# Fitting an antibody to the helical face of TerB

An alanine sits on a helix of the tellurite resistance protein TerB, surrounded by leucines, lysines and a tyrosine. Its side chain is only a methyl group, so a binder can come close to the helix there. Our binder is an antibody Fv. Everything said here about structure and binding comes from computational prediction, with nothing measured.

Target sequence: MNFTEEFYEGLANLFYAVSMADKNMTVEEKKSIVKRVEKNWSNSNKSGSEQVYETLRSLIKDKSSSEEAYENFKNYYLTHQEEFSKDVIHDLLVAAHEISNSTAGKNKSELIILAKLYKLFKLA

Starting design: VH: QVQLVQSGAEVKKPGSSVKVSCKASGYTFDEYIINWVRQAPGQGLEYLGIILLLVDLTNYNEKFKGRVTITADKSTSTAYMELSSLRSEDTAVYYCARSHFLMILGGGEPEVWGQGTMVTVSS VL: DVVMTQSPLSLPVTLGQPASISCRSSQSLRFSDENNLLYWFQQRPGQSPRRLIYQASNRDSGVPDRFSGSGSGTDFTLKISRVEAEDVGVYYCMQGLYLPHTFGQGTKLEIK

The prefixes H: and L: mark the antibody's heavy and light chains, and residues without a prefix belong to TerB. Numbering is sequential along each chain.

At the start, CDR-H2 lies against Leu111, Ala115 and Lys119, while H:Asp30 forms a salt bridge with Lys108. CDR-H3 reaches Leu114 and Tyr118, and CDR-L1 meets His90, Val94 and His97. Each mutant is built on the best design so far and compared with it.

## The heavy chain at Ala115 and Tyr118

We begin with H:L54F in CDR-H2, where the leucine rests against Lys108, Leu111 and Ala115. With the starting design as the baseline, the substitution lowers predicted affinity. The mutant has no reliable modelled pose, but a rigid ring may be too bulky this close to the helix.

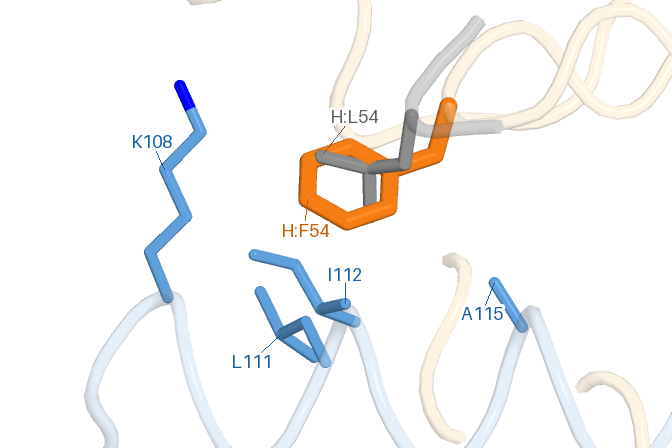
H:L54F beside Lys108, Leu111, Ile112 and Ala115, with the old side chain gray, the new one orange and target residues blue. Each close-up shows one of several predicted models, with close polar atoms joined by dashes; some don't hold up in repeat predictions, and the text doesn't count them.

H:I104D puts a carboxylate in CDR-H3, replacing an isoleucine that touches Tyr118. Its computed effect on binding is unfavorable. The new contacts are uncertain, though shielding a charge from water in a nonpolar spot would plausibly be costly.

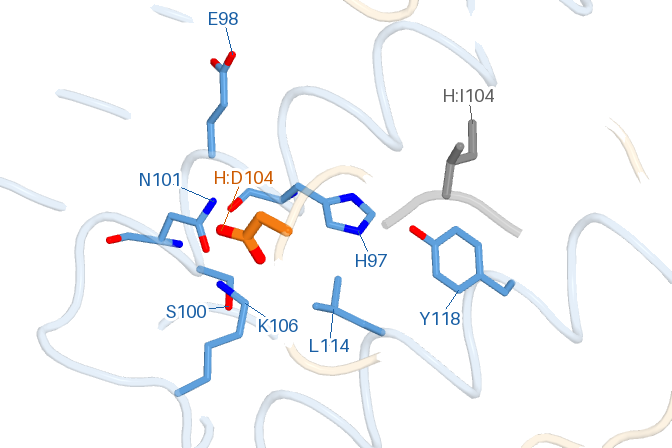
H:I104D laid onto the earlier design's pose, near His97, Lys106, Leu114 and Tyr118.

## CDR-L3, CDR-H2 and CDR-L1

L:Y98E replaces a CDR-L3 tyrosine that has no consistent contact with TerB. Given this substitution, we would expect improved binding, and it is carried forward. The glutamate makes no lasting contact in this model either, so contacts do not explain the gain.

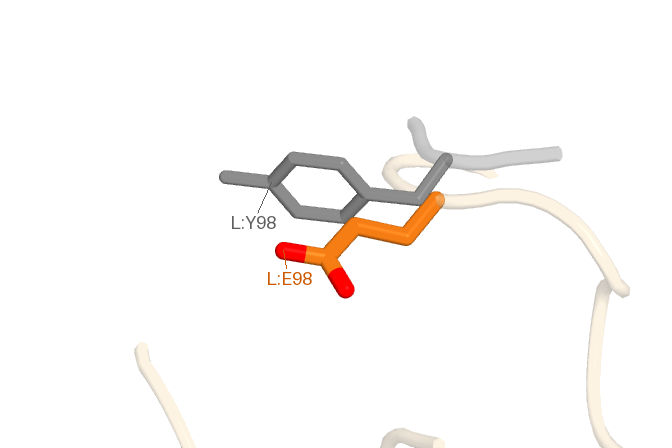
L:Y98E, with no target residue close enough to be drawn.

H:V55Y enlarges a CDR-H2 valine that lies against Ala115 and Lys119 and makes a backbone hydrogen bond with the lysine. This mutant's predicted affinity is far lower than that of the best design so far. No dependable pose emerges. Probably the loop runs too near the helix to accommodate a tyrosine.

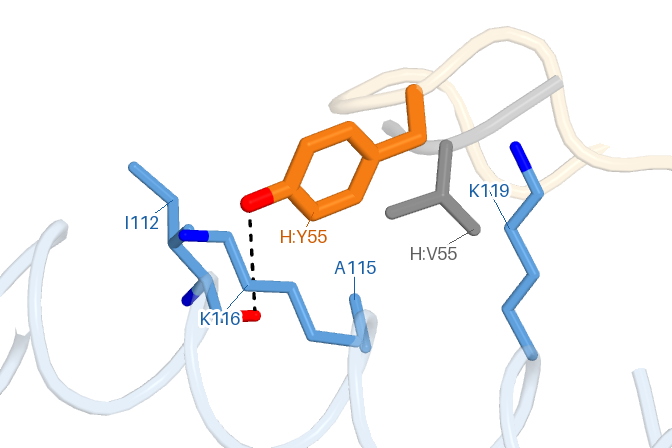
H:V55Y with Ile112, Ala115, Lys116 and Lys119.

L:F31Y adds a hydroxyl to a CDR-L1 phenylalanine that touches His90 and Val94 and has a backbone hydrogen bond to His90. Relative to the best design so far, it reduces modelled affinity. The geometry is unresolved, but the hydroxyl may give up water without finding a new partner.

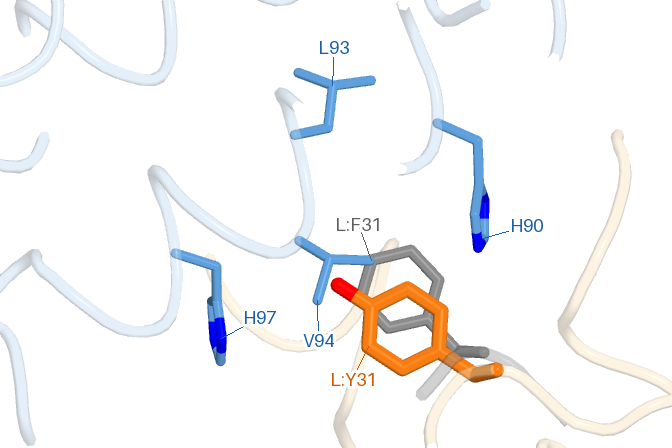
L:F31Y with His90, Leu93, Val94 and His97.

## CDR-H2 from Leu111 to Lys119

H:L54P replaces the leucine that now covers Leu111, Ile112 and Ala115. The prediction for binding is unfavorable, and the mutant cannot be placed with confidence. Proline shortens the side chain's reach and restricts the backbone. Together with the phenylalanine result, this suggests that leucine's size and flexibility suit the position.

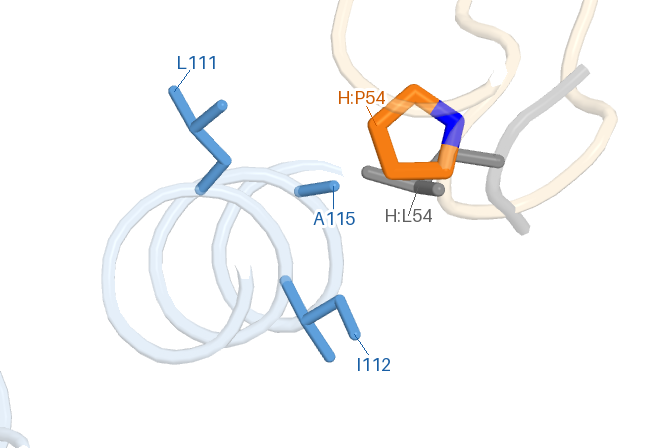
H:L54P with Leu111, Ile112 and Ala115.

H:V55D puts an acid in place of the valine against Ala115 and Lys119. Binding is expected to be greatly diminished, and no trustworthy structure results. Nearby lysines do not guarantee a salt bridge: much of a lysine is hydrocarbon, and this spot seems to need compact, nonpolar packing.

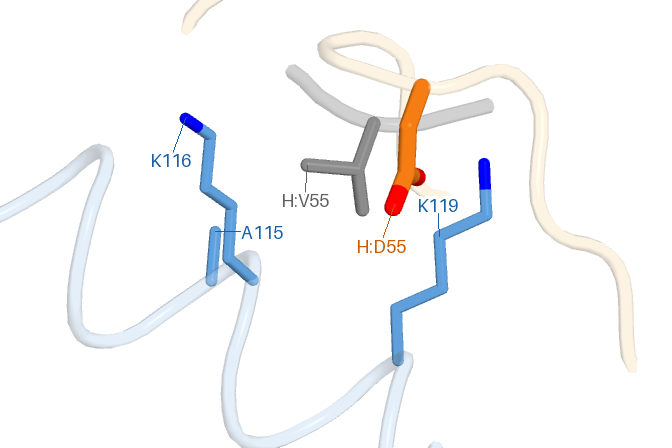
H:V55D laid onto the earlier design's pose, beside Ala115, Lys116 and Lys119.

H:L57I swaps the leucine lying along Lys119 for its isomer. Predicted affinity is much lower for this mutant, whose pose is uncertain. Both residues are equally large and nonpolar, so shape is the likely cause: isoleucine branches at the beta carbon, right beside the backbone.

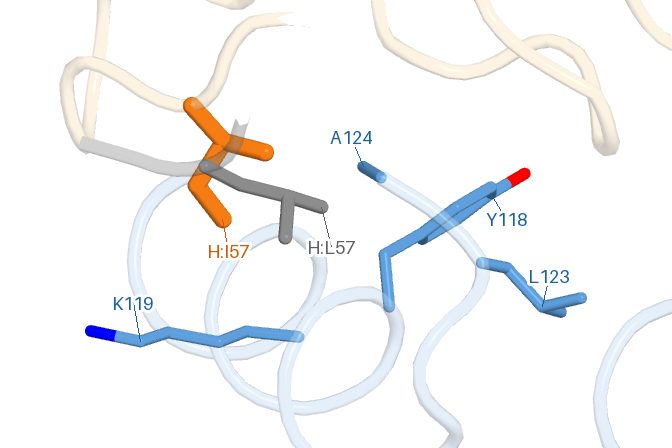
H:L57I with Tyr118, Lys119, Leu123 and Ala124.

H:L52I makes the same exchange at a leucine that touches Ala115. Against the best design so far, it lowers computed affinity. We have no firm contacts to inspect, but earlier branching may crowd the loop or make the alanine harder to reach.

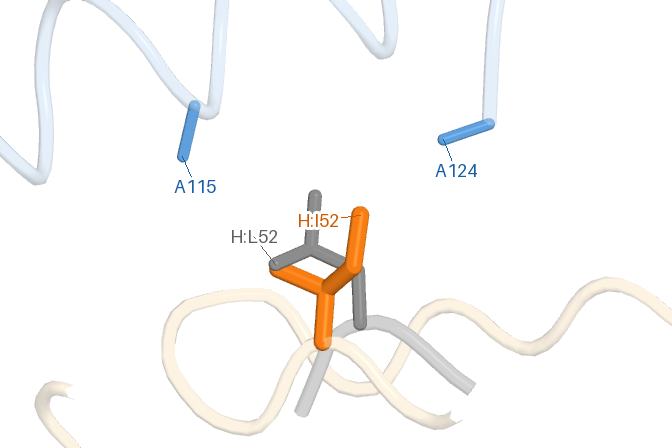
H:L52I with Ala115 and Ala124.

H:L57F offers Lys119 an aromatic ring in place of leucine. The predicted effect is favorable, and the substitution joins L:Y98E in the best design so far. The ring keeps the Lys119 contact and also reaches Tyr118 and Lys122. It probably helps by laying a broad face against the lysine stems without isoleucine's beta branch.

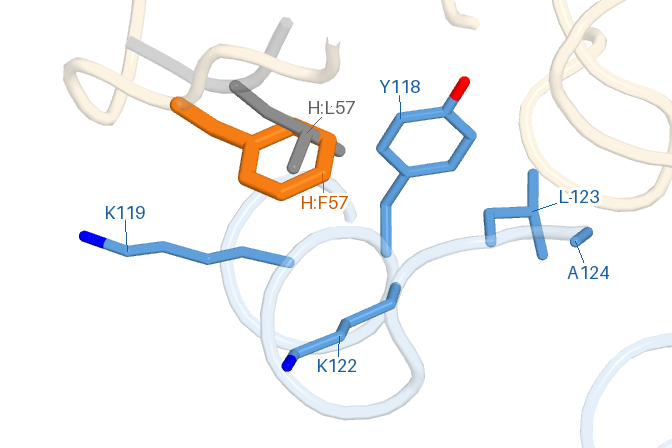
H:L57F with Tyr118, Lys119, Lys122, Leu123 and Ala124.

## Across both chains, out to Lys86

The next mutant combines H:F57I, H:I104L and L:F31M. Beforehand, H:Phe57 touches Tyr118, Lys119 and Lys122, H:Ile104 has no persistent partner, and L:Phe31 meets Val94 and His97, with a backbone hydrogen bond to His90. Given all three substitutions, we would expect much weaker binding. The pose is unreliable. Isoleucine at H:57 is a suspect from its earlier showing, but the effects cannot be separated here.

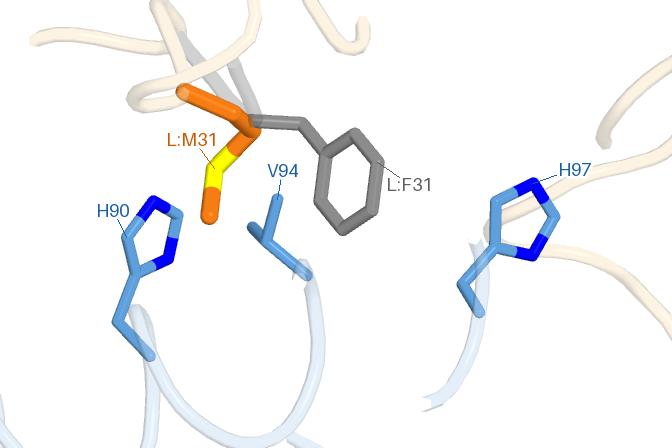
L:F31M laid onto the earlier design's pose, beside His90, Val94 and His97.

L:E98M removes the CDR-L3 glutamate, which in the current model forms a salt bridge with Lys86. The mutant has lower predicted affinity. Methionine finds no stable contact, while elsewhere H:Leu102 gains Leu111 and H:Leu54 loses Ile112. The lost charge pair is a reasonable explanation, and it would fit glutamate's advantage over tyrosine, although no bridge appears in that earlier comparison.

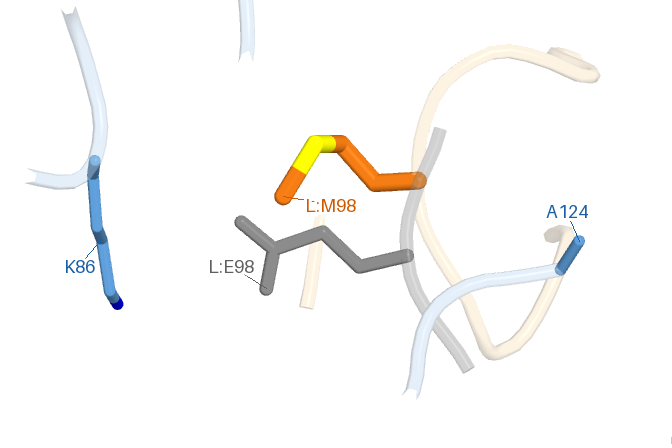
L:E98M with Lys86 and Ala124.

H:L52F, H:V55I and L:E98R come together. H:Leu52 touches Ala115 and Tyr118, H:Val55 sits among Ala115, Lys116 and Lys119, and L:Glu98 pairs with Lys86. With the best design so far as the baseline, the set sharply lowers modelled affinity and leaves no convincing pose. Crowding at the helix and repulsion between arginine and Lys86 are both plausible, but neither is isolated.

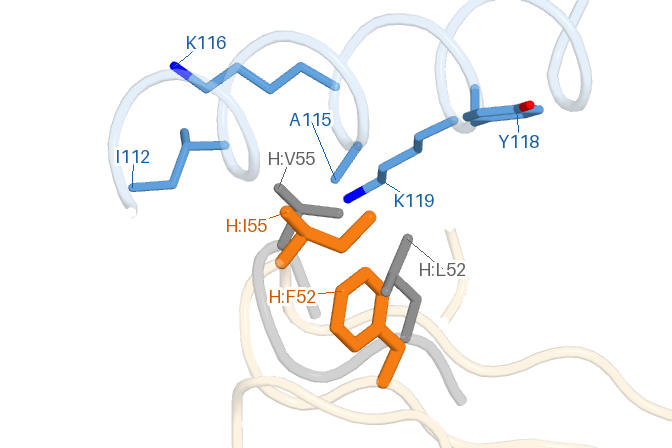
H:V55I and H:L52F with Ile112, Ala115, Lys116, Tyr118 and Lys119.

## The target's tail and the His90 helix

L:L99P changes a CDR-L3 leucine that touches Leu123 in the target's C-terminal tail. The computed effect is favorable, so the proline is kept. It still touches Leu123. Elsewhere, H:Phe57 reaches Ala124, H:Asn59 hydrogen-bonds to the Ala124 backbone, and H:Met103 gains a backbone hydrogen bond to Tyr118, while L:Phe31 loses its bond to His90. A stiffer CDR-L3 may help seat the tail against the heavy chain.

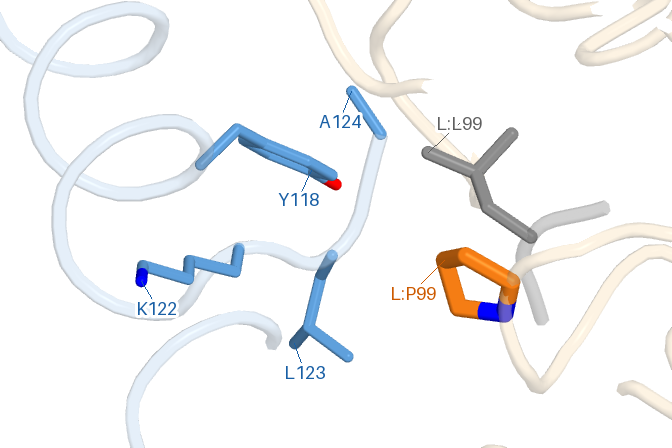
L:L99P with Tyr118, Lys122, Leu123 and Ala124.

H:L52M replaces the leucine on Ala115 with an unbranched side chain. Expected binding is essentially unaltered, and leucine stays. Methionine retains the Ala115 contact, while L:Pro99 gains Ala124 and L:Phe31 loses Val94. Methionine can probably bend into leucine's space in a way that isoleucine cannot.

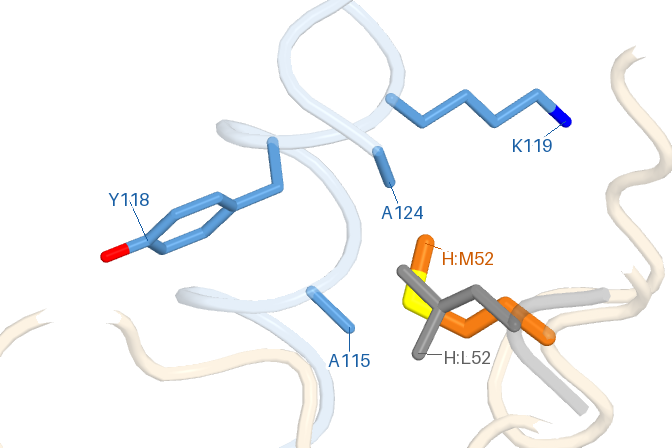
H:L52M with Ala115, Tyr118, Lys119 and Ala124.

H:F57I, now on its own, removes the ring touching Lys119, Lys122 and Ala124. This mutant's predicted affinity is far lower. Isoleucine keeps Lys119 and Ala124 but misses Lys122. H:Leu52 also loses Ala115, H:Leu54 loses Leu111, and Lys108 switches its salt bridge from H:Asp30 to H:Glu31. Although L:Phe31 regains its His90 hydrogen bond and His97 contact, the pattern suggests that beta branching here unsettles CDR-H2 along the helix.

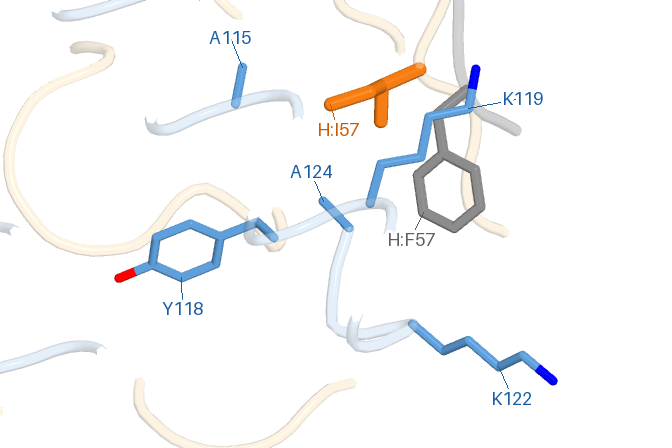
H:F57I with Ala115, Tyr118, Lys119, Lys122 and Ala124.

H:I50V, H:I104V and L:L97F trim two isoleucines and enlarge a leucine. H:Ile50 in CDR-H2 touches Ala124, H:Ile104 now meets Val94 and His97, and L:Leu97 in CDR-L3 rests on His90. Compared with the best design so far, the combination raises predicted affinity, and all three are kept. Each new residue has the same partners as before, so contacts alone do not explain the gain. The valines may fit more easily, or the ring may suit His90, but no single substitution can take the credit.

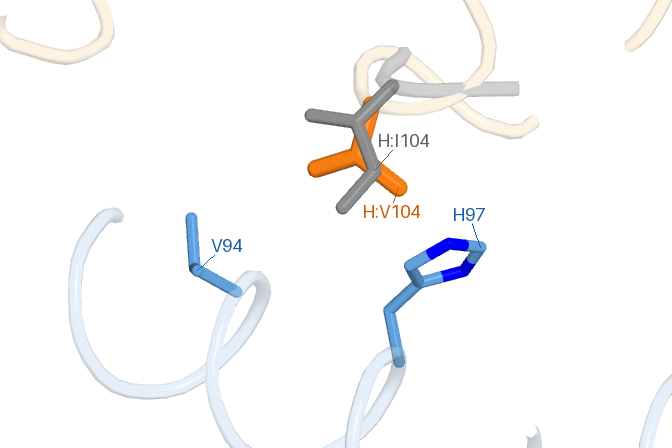
H:I104V with Val94 and His97.

## The whole interface

The best design overall carries H:I50V, H:L57F, H:I104V, L:L97F, L:Y98E and L:L99P. It is predicted to bind far better than the start, with a confidently modelled interface.

Its sequence: VH: QVQLVQSGAEVKKPGSSVKVSCKASGYTFDEYIINWVRQAPGQGLEYLGVILLLVDFTNYNEKFKGRVTITADKSTSTAYMELSSLRSEDTAVYYCARSHFLMVLGGGEPEVWGQGTMVTVSS VL: DVVMTQSPLSLPVTLGQPASISCRSSQSLRFSDENNLLYWFQQRPGQSPRRLIYQASNRDSGVPDRFSGSGSGTDFTLKISRVEAEDVGVYYCMQGFEPPHTFGQGTKLEIK

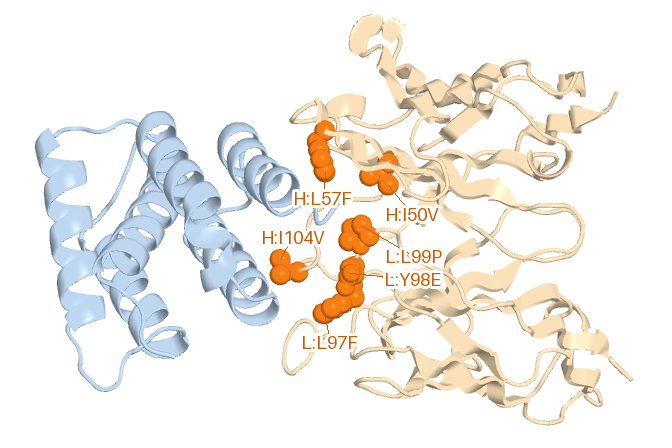
The whole final complex, with TerB pale blue, the antibody pale orange and side chains that differ from the start as orange spheres.

The predictions favor a closely fitted, nonpolar center around Ala115: leucine or methionine at H:52, leucine at H:54 and a compact valine at H:55. Toward Lys119, Lys122 and Ala124, they favor a broader phenylalanine at H:57. H:Phe101, H:Leu102 and H:Met103 together cover Leu111, Leu114 and Tyr118, though no mutant tests them.

Along His90, Val94 and His97, the favored side chains are again nonpolar, with phenylalanine at L:31. Phenylalanine at L:97 and valine at H:104 are supported only as a set with valine at H:50, beside the tail. Proline suits L:99 against Leu123, and acids meet the outlying lysines, L:Glu98 with Lys86 and the unvaried H:Asp30 with Lys108.

The same predictions argue against the aromatic rings tried at H:54 and H:55, proline at H:54, aspartate at H:55 or H:104, tyrosine at L:31 and loss of the acid at L:98. They also disfavor isoleucine at H:52 and especially H:57, where a side chain seems to need a matching shape as well as a nonpolar surface.